# Fitting an antibody to a pyridoxamine 5'-phosphate oxidase domain protein

Carboxylates are costly to bury without polar partners, whereas aromatic rings favor close, nonpolar company. The site on this target, a pyridoxamine 5'-phosphate oxidase N-terminal domain-containing protein from candidate bacterial phyla, presents both to an antibody Fv. All structures and binding effects here come from computational prediction, not laboratory measurement.

Target: MALNKSEITKLLSKEQLVYIATVKQNGNPHIAPIWFVYHQGKIYFETDKTTVKFGNIKRHNRIALCFSGKPGYIIEGSVEWWVEKEAPVPFRKLLWEKYGKDMDDSYITEKTYIFEVIPEKEMSWHYAPGWD

Starting antibody: VH: QVQLVQSGAEVKKPGASVKVSCKASGYEFTDYLMHWVRQAPGQGLEWMGRIIIEFDVTKYAPRLQDRVTMTRDTSTSTVYMELSSLRSEDTAVYYCARLAIPGPDYWGQGTTVTVSS VL: DVVMTQSPLSLPVTLGQPASISCKSSQSIVNRRGRTLLNWFQQRPGQSPRRLIYWLSNRDSGVPDRFSGSGSGTDFTLKISRVEAEDVGVYYCMQGLKGLYTFGQGTRLEIK

Folding the sequences together gives this model.
Amino acid sequence: MALNKSEITKLLSKEQLVYIATVKQNGNPHIAPIWFVYHQGKIYFETDKTTVKFGNIKRHNRIALCFSGKPGYIIEGSVEWWVEKEAPVPFRKLLWEKYGKDMDDSYITEKTYIFEVIPEKEMSWHYAPGWD
Amino acid sequence: QVQLVQSGAEVKKPGASVKVSCKASGYEFTDYLMHWVRQAPGQGLEWMGRIIIEFDVTKYAPRLQDRVTMTRDTSTSTVYMELSSLRSEDTAVYYCARLAIPGPDYWGQGTTVTVSS
Amino acid sequence: DVVMTQSPLSLPVTLGQPASISCKSSQSIVNRRGRTLLNWFQQRPGQSPRRLIYWLSNRDSGVPDRFSGSGSGTDFTLKISRVEAEDVGVYYCMQGLKGLYTFGQGTRLEIK
């Protein structure tokens, strides 16, 4: 059975990792673990412009997200992004509040881009009893 | 242009506390972190902690966590380091440092704290 | 805690010759972005420390080309291609994983 909105909100508030899939210039998949924040019903993440995923997104604005927790949740879609100062959320503060004990200081001091996930397709499911 | 100016030398007895100040100028104070590093006579460098100025958030070396407090006053662009329950082995030169990446780094002139009975 | 171990602790070198300083970490110091969180500092006699290298191999502005940093896994090296008289001092590696920093013990470089 698919997750309801309350279950999705609970998952996104607790989930510590998401895996982001992007498309390389040669068409091959690229996947990486990222941190994310959930704020006012929207998912945000960051990366700097030297990363493979940033280059992939600039060339072809398509992503998939697979959330690492249970129950299962996958998003396919695109992103909108800003230089951090122009982003619609206080991203560094939100990120520190969620992950601060595990952050090194580069996550505070590096110039970065803030990405808002724009969902187009969502899939969710419960695992069998004893897996959740 | 960037300057970190520390408070003057201190002589303390065991069990007392010391509070060292570091006044920053020549840059946007809240955009950077501030580190504290000490060096006992003839010894190497020991990291004590750092404060994220913008958020007023600290991390301390585990060995010192129970005795060290770092604070800041954004109206005076000043960072403070307070070390309590002083011991003779706390005798050292204490530095504040801005260790931004990319650099350059900037260091205060150092503050000598002497703990003697 | 991440322990940083330097060798040698004392390094006498002939002017104009290369010098190499080793630093080993007790665990990986690579963050989730793939940055190796290793820095190198120089402290000349009677002076405050000065950073030379950040994130493994990036020279700070104003640091001469003769200084280079490298490494893989938990093993790191600072190299000076041609030692000059002004290079006398103590060299420290430092790691910054999870916003918790630790220095190595230092390597004293002296001219023979």

Numbering is sequential along each chain. Antibody residues are marked heavy or light; unmarked residues belong to the target. Each mutant is compared with the parent sequence, the best design so far.

## The light-chain CDR1 loop and its surroundings

Do heavy I101P and light R32F leave binding intact?

Prediction: Yes, they improve it, and both enter the parent sequence. Light R32 rests against W35 alone, while phenylalanine covers the nonpolar patch of L17, P33, I34 and W35. Heavy P101 grazes T109, where isoleucine has no lasting contact. Either substitution could be responsible.

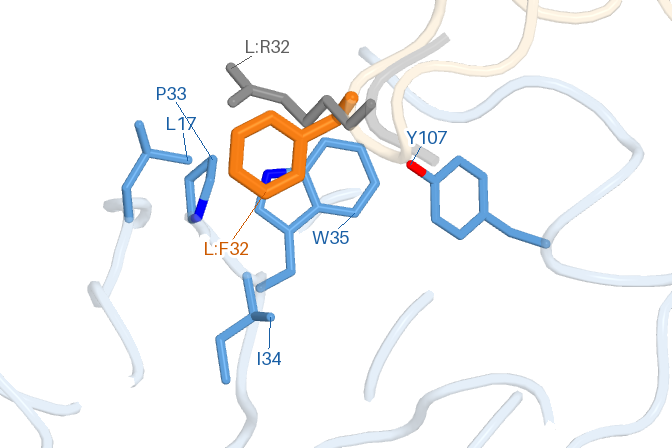
Light R32F beside L17, P33, I34, W35 and Y107, with the old side chain gray, the new one orange and target residues blue. Dashes in these pictures mark polar contacts in a single prediction; the text counts only contacts that most of the models share.

If the parent sequence acquires light N31Y and light F32Y, which way does binding move?

Prediction: Downward, most likely. Light N31 hydrogen-bonds to D104; its replacement reaches the backbone from D102 to D104. Light Y32, however, leaves the nonpolar patch for Y107, and light R33 loses its backbone hydrogen bond to Y107, suggesting a displaced loop.

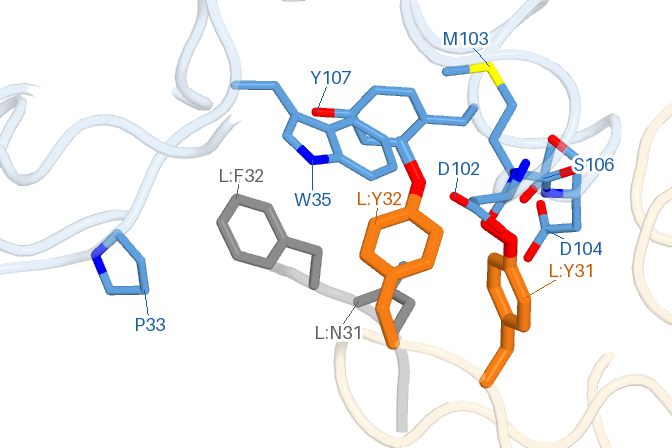
Light N31Y and light F32Y near P33, W35, D102, D104 and Y107.

Would light N31Y with light R33N compromise binding?

Prediction: Yes, binding is compromised. Light R33 forms salt bridges with E46 and E110, whereas the short, neutral asparagine only brushes S106 and Y107. Light Y31 lies against D104 without the former hydrogen bond. Both losses plausibly contribute.

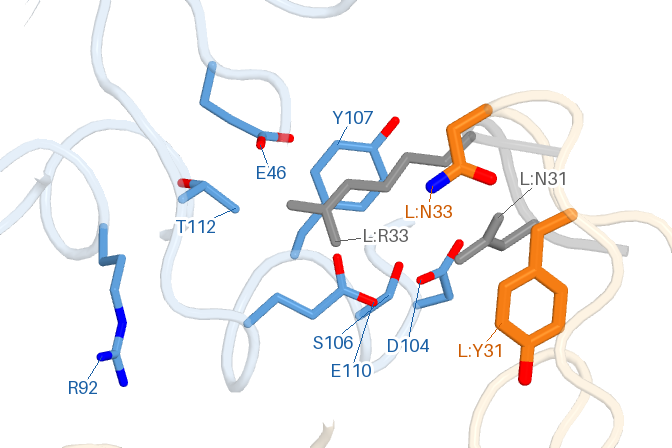
Light R33N and light N31Y near E46, D104, S106, Y107 and E110.

Do light R33S and light W55N make the antibody a less effective binder?

Prediction: Yes, less effective. Serine hydrogen-bonds to Y107 but gives up the salt bridges to E46 and E110. Light W55 leans on S106, while asparagine merely skims E110. New light R35 contacts with D48 and S106 apparently fail to compensate.

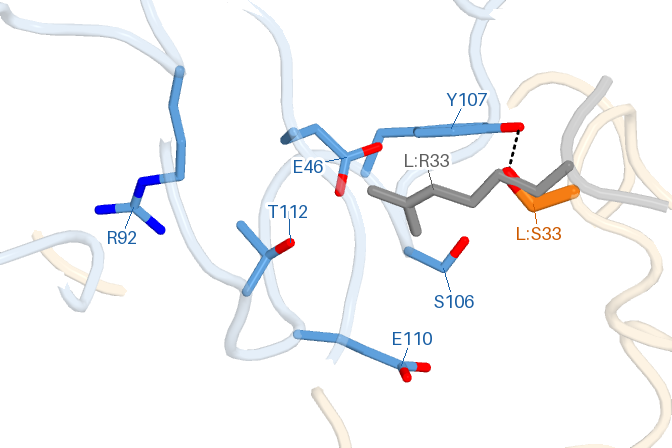
Light R33S among E46, S106, Y107 and E110.

Does light F32R leave binding intact?

Prediction: Yes, essentially untouched, and the parent sequence keeps phenylalanine. Contact with the patch shrinks back to W35 at little cost, which suggests that heavy I101P matters to the earlier gain.

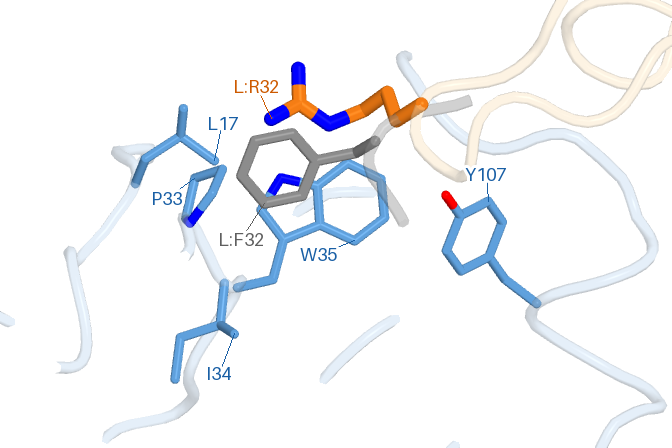
Light F32R beside L17, P33, I34 and W35.

With heavy P101A and light R33K, where does binding go?

Prediction: Probably nowhere; it stays flat, and neither is kept. Lysine preserves the salt bridges to E46 and E110 and the packing against Y107, so a long, positive side chain may suffice. Heavy A101 replaces a glancing touch on T109 with a backbone hydrogen bond.

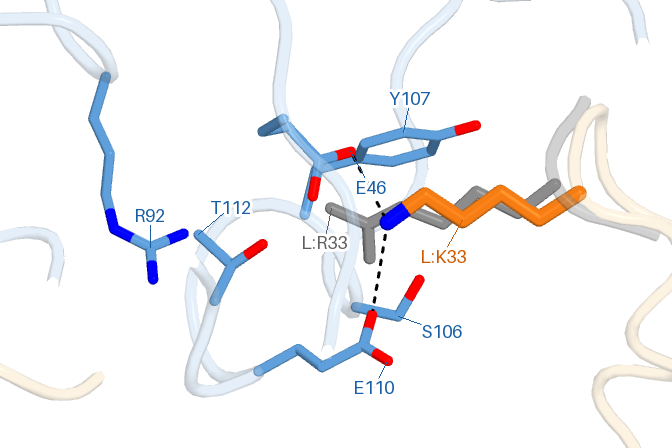
Light R33K among E46, R92, Y107 and E110.

## The helical surface and nearby acids

Does heavy V57A compromise binding?

Prediction: It doesn't; it strengthens it, and this mutant becomes the parent sequence. Valine and alanine both sit against W96 from this CDR2 position. The smaller group may fit the ring more comfortably, but the contacts do not explain the gain.

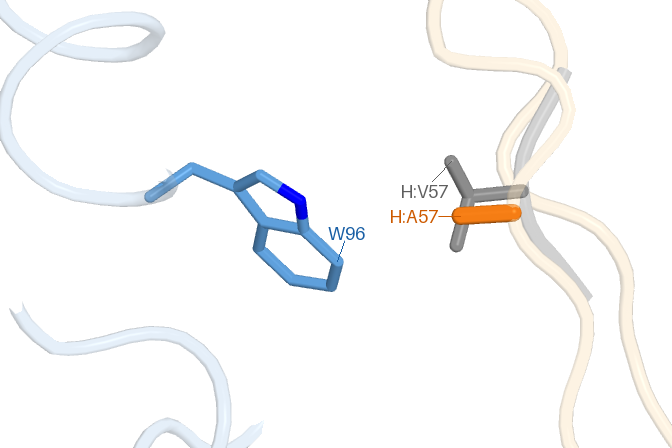
Heavy V57A next to W96.

Do light R33F and light W55Y render the antibody less effective at binding?

Prediction: Yes, less effective. Phenylalanine still meets Y107 but cannot pair with E46 or E110, a likely cost. Light Y55 only grazes S106 and E110, where tryptophan rests on S106, and light F32 loses I34.

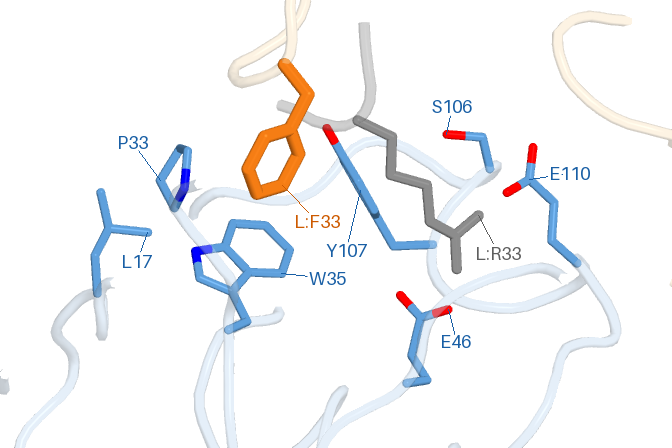
Light R33F with W35, E46, Y107 and E110.

Is binding left intact by heavy E28D and heavy R50N?

Prediction: Yes, and it improves, so both carry forward. Heavy position 28 has no stable target contact either way. Heavy N50 surrenders arginine's salt bridge and scarcely reaches D105, but heavy H35 now hydrogen-bonds to that aspartate, and heavy K59 gains W96 and the M103 backbone. Removing bulk may let these neighbors settle in.

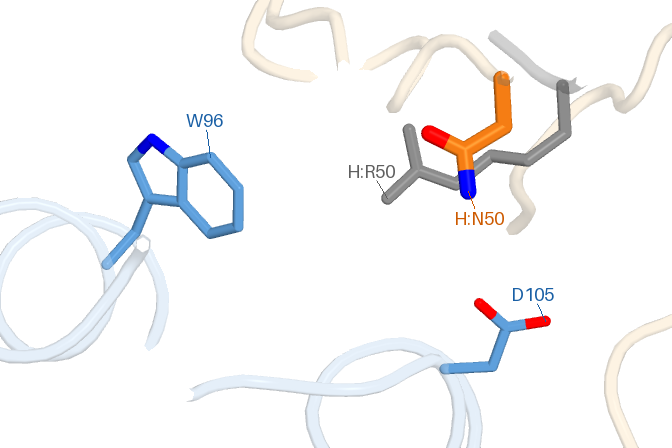
Heavy R50N near W96 and D105.

## Around the target's aspartate-rich stretch

Suppose the parent sequence acquires light N31W and light W55N: which way does binding move?

Prediction: Downward, most likely. Light W31 trades hydrogen bonds with D104 and S106 for packing against D102. Light N55 loses the hold of tryptophan on S106 and E110. Their separate costs are unknown.

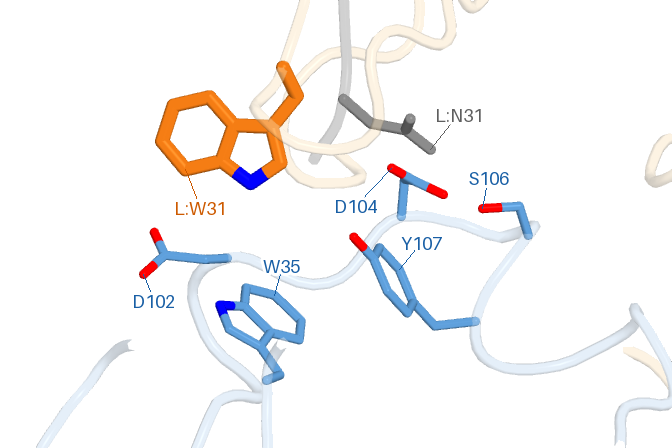
Light N31W near D102, D104, S106 and Y107.

Would light R33Y and light G99P compromise binding?

Prediction: Yes, severely. Tyrosine keeps Y107 but offers a hydrogen bond to E46 in place of arginine's salt bridges. In CDR3, light G99 hydrogen-bonds backbone to backbone with M103; proline, rigid and lacking an amide hydrogen, does not. Heavy H35 and heavy K59 also lose contacts, suggesting wider disruption.

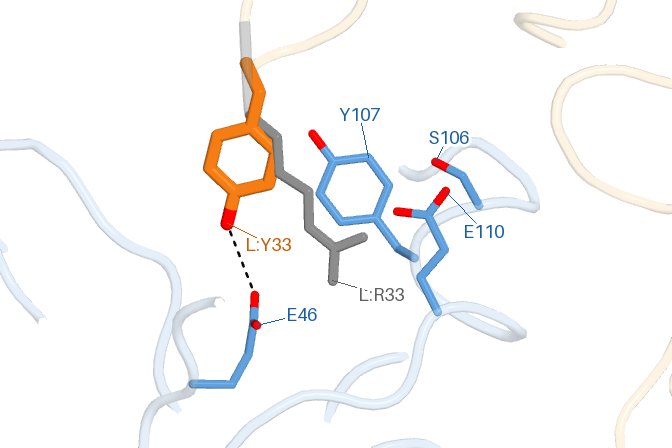
Light R33Y among E46, S106, Y107 and E110.

Is the antibody a less effective binder with light N31Y and light R35K?

Prediction: Yes, less effective. Light Y31 keeps a hydrogen bond to D104 but loses the packing there and the bond to S106. Light K35 retains the E110 salt bridge without arginine's packing. Light R33 also releases the S106 backbone, so the loop may sit less snugly.

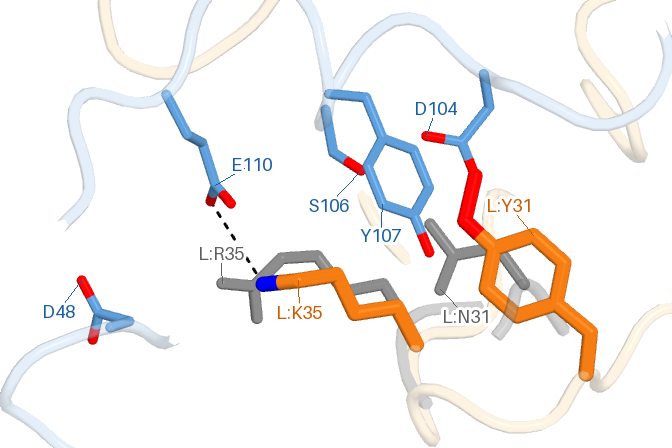
Light N31Y and light R35K near D48, D104, S106 and E110.

## The nonpolar patches and their neighbors

Do heavy Y32F and light F32V leave binding intact?

Prediction: Yes, essentially unchanged, and neither is adopted. Either ring at heavy position 32 just brushes T109. Light V32 keeps L17 and W35 while losing P33 and I34, again suggesting that full coverage is optional.

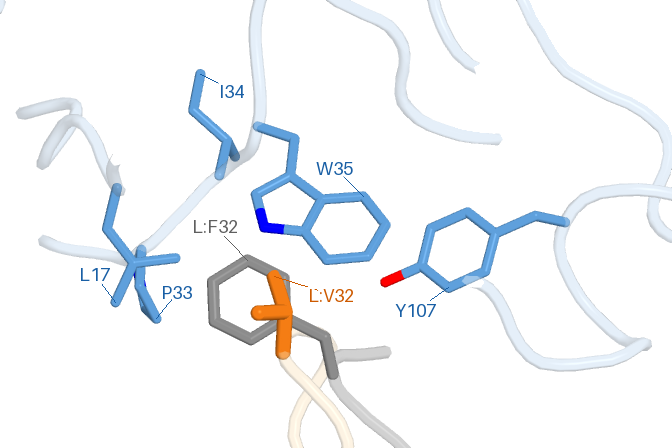
Light F32V beside L17, P33, I34 and W35.

In which direction do light F32L and light Y101E move binding?

Prediction: Upward, most likely, and both join the parent sequence. Leucine covers the same patch as phenylalanine. Light E101 gives up tyrosine's hydrogen bonds and packing with D105 and puts a negative charge beside it. That would ordinarily be unfavorable, so the contacts leave this gain unexplained.

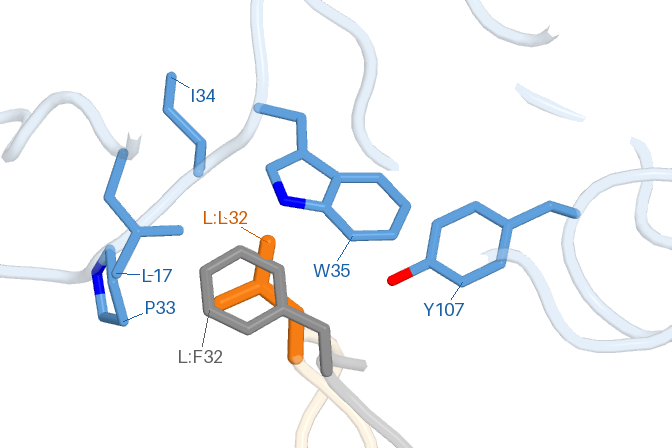
Light F32L beside L17, P33, I34 and W35.

Is binding compromised by heavy F55T with light R33P?

Prediction: Yes, greatly. Heavy F55 lies against R92, K93 and W96 on a helix, and threonine loses that contact. Light P33 still meets Y107 but forfeits E46, E110 and the S106 backbone. The antibody probably loses an anchor on each chain.

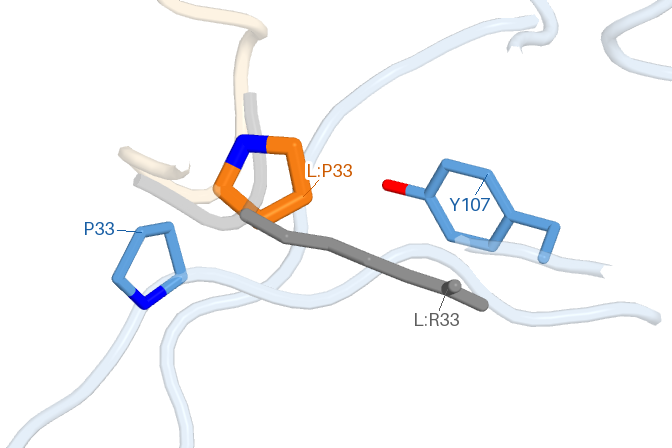
Light R33P near P33 and Y107, with the old binder laid onto the new pose.

Does heavy F55D alone make the antibody less effective at binding?

Prediction: Yes, far less effective. Aspartate keeps none of the ring's contacts with R92, K93 and W96, and the antibody shifts position. Despite its positive charges, this surface seems to favor a nonpolar group against its long side chains and indole ring.

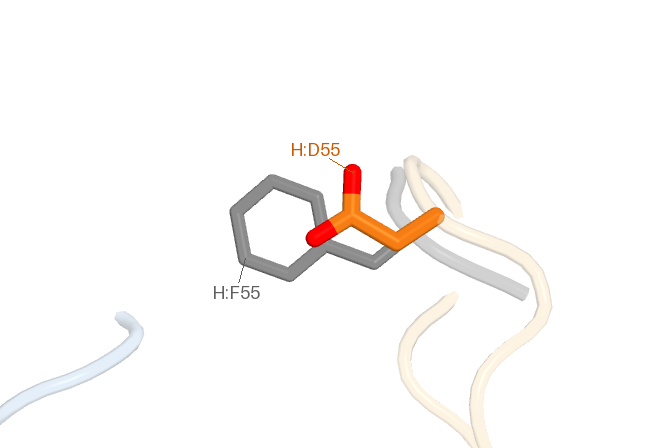
Heavy F55D, with the old binder laid onto the new pose and no target residue near enough to draw.

Do light L32R and light E101Y leave binding intact?

Prediction: No, they impair it, and the parent sequence stands. Arginine retains L17 and W35 but loses P33 and I34, while tyrosine regains its hydrogen bonding and packing with D105. Light N31 also lets go of S106. Since light R32 is tolerated earlier, it cannot simply take the blame.

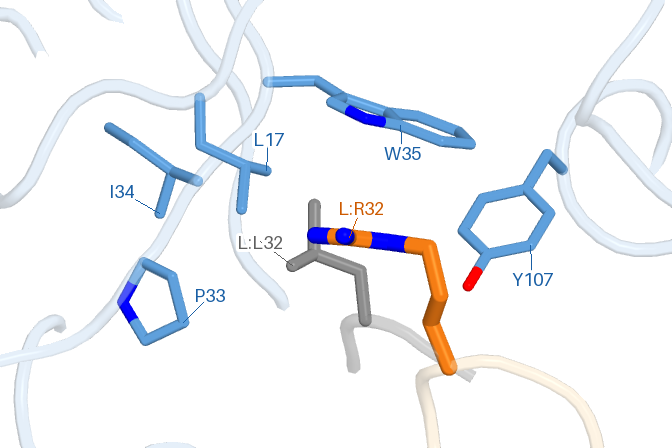
Light L32R beside L17, P33, I34 and W35.

## The whole interface

The best design carries heavy E28D, R50N, V57A and I101P, with light R32L and Y101E. It is predicted to bind far better than the starting antibody, and its interface is modelled with confidence.

Final antibody: VH: QVQLVQSGAEVKKPGASVKVSCKASGYDFTDYLMHWVRQAPGQGLEWMGNIIIEFDATKYAPRLQDRVTMTRDTSTSTVYMELSSLRSEDTAVYYCARLAPPGPDYWGQGTTVTVSS VL: DVVMTQSPLSLPVTLGQPASISCKSSQSIVNLRGRTLLNWFQQRPGQSPRRLIYWLSNRDSGVPDRFSGSGSGTDFTLKISRVEAEDVGVYYCMQGLKGLETFGQGTRLEIK

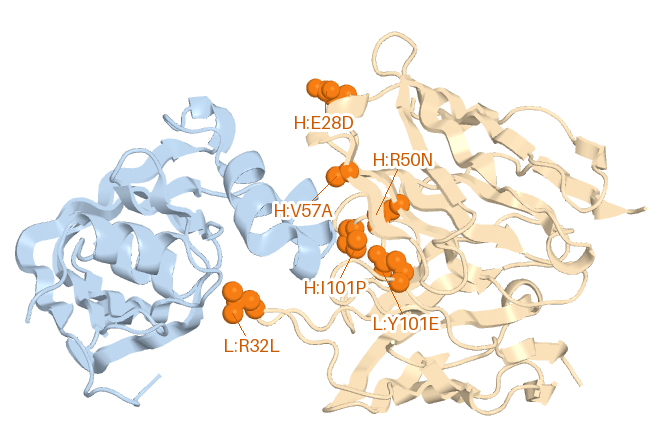
The final complex, with the target pale blue, the antibody pale orange and side chains that differ from the start as orange spheres.

The predictions favor a large nonpolar side chain, here phenylalanine, at heavy 55 against R92, K93 and W96, with a small alanine at heavy 57 beside it. At light 33 they favor arginine or lysine facing E46 and E110, supported by light R35 near D48 and E110. A compact hydrogen-bonding residue at light 31 suits D104 and S106. Light 32 is more permissive, with leucine covering the patch around W35 in the best design. Near D105, heavy N50 and light E101 are favored, though each only as part of a pair.

The clearest thing to avoid is a small polar or acidic residue at heavy 55. The predictions also disfavor neutral residues at light 33, bulky rings at light 31, replacing light W55 and proline at light 99, although all of that evidence comes from paired substitutions.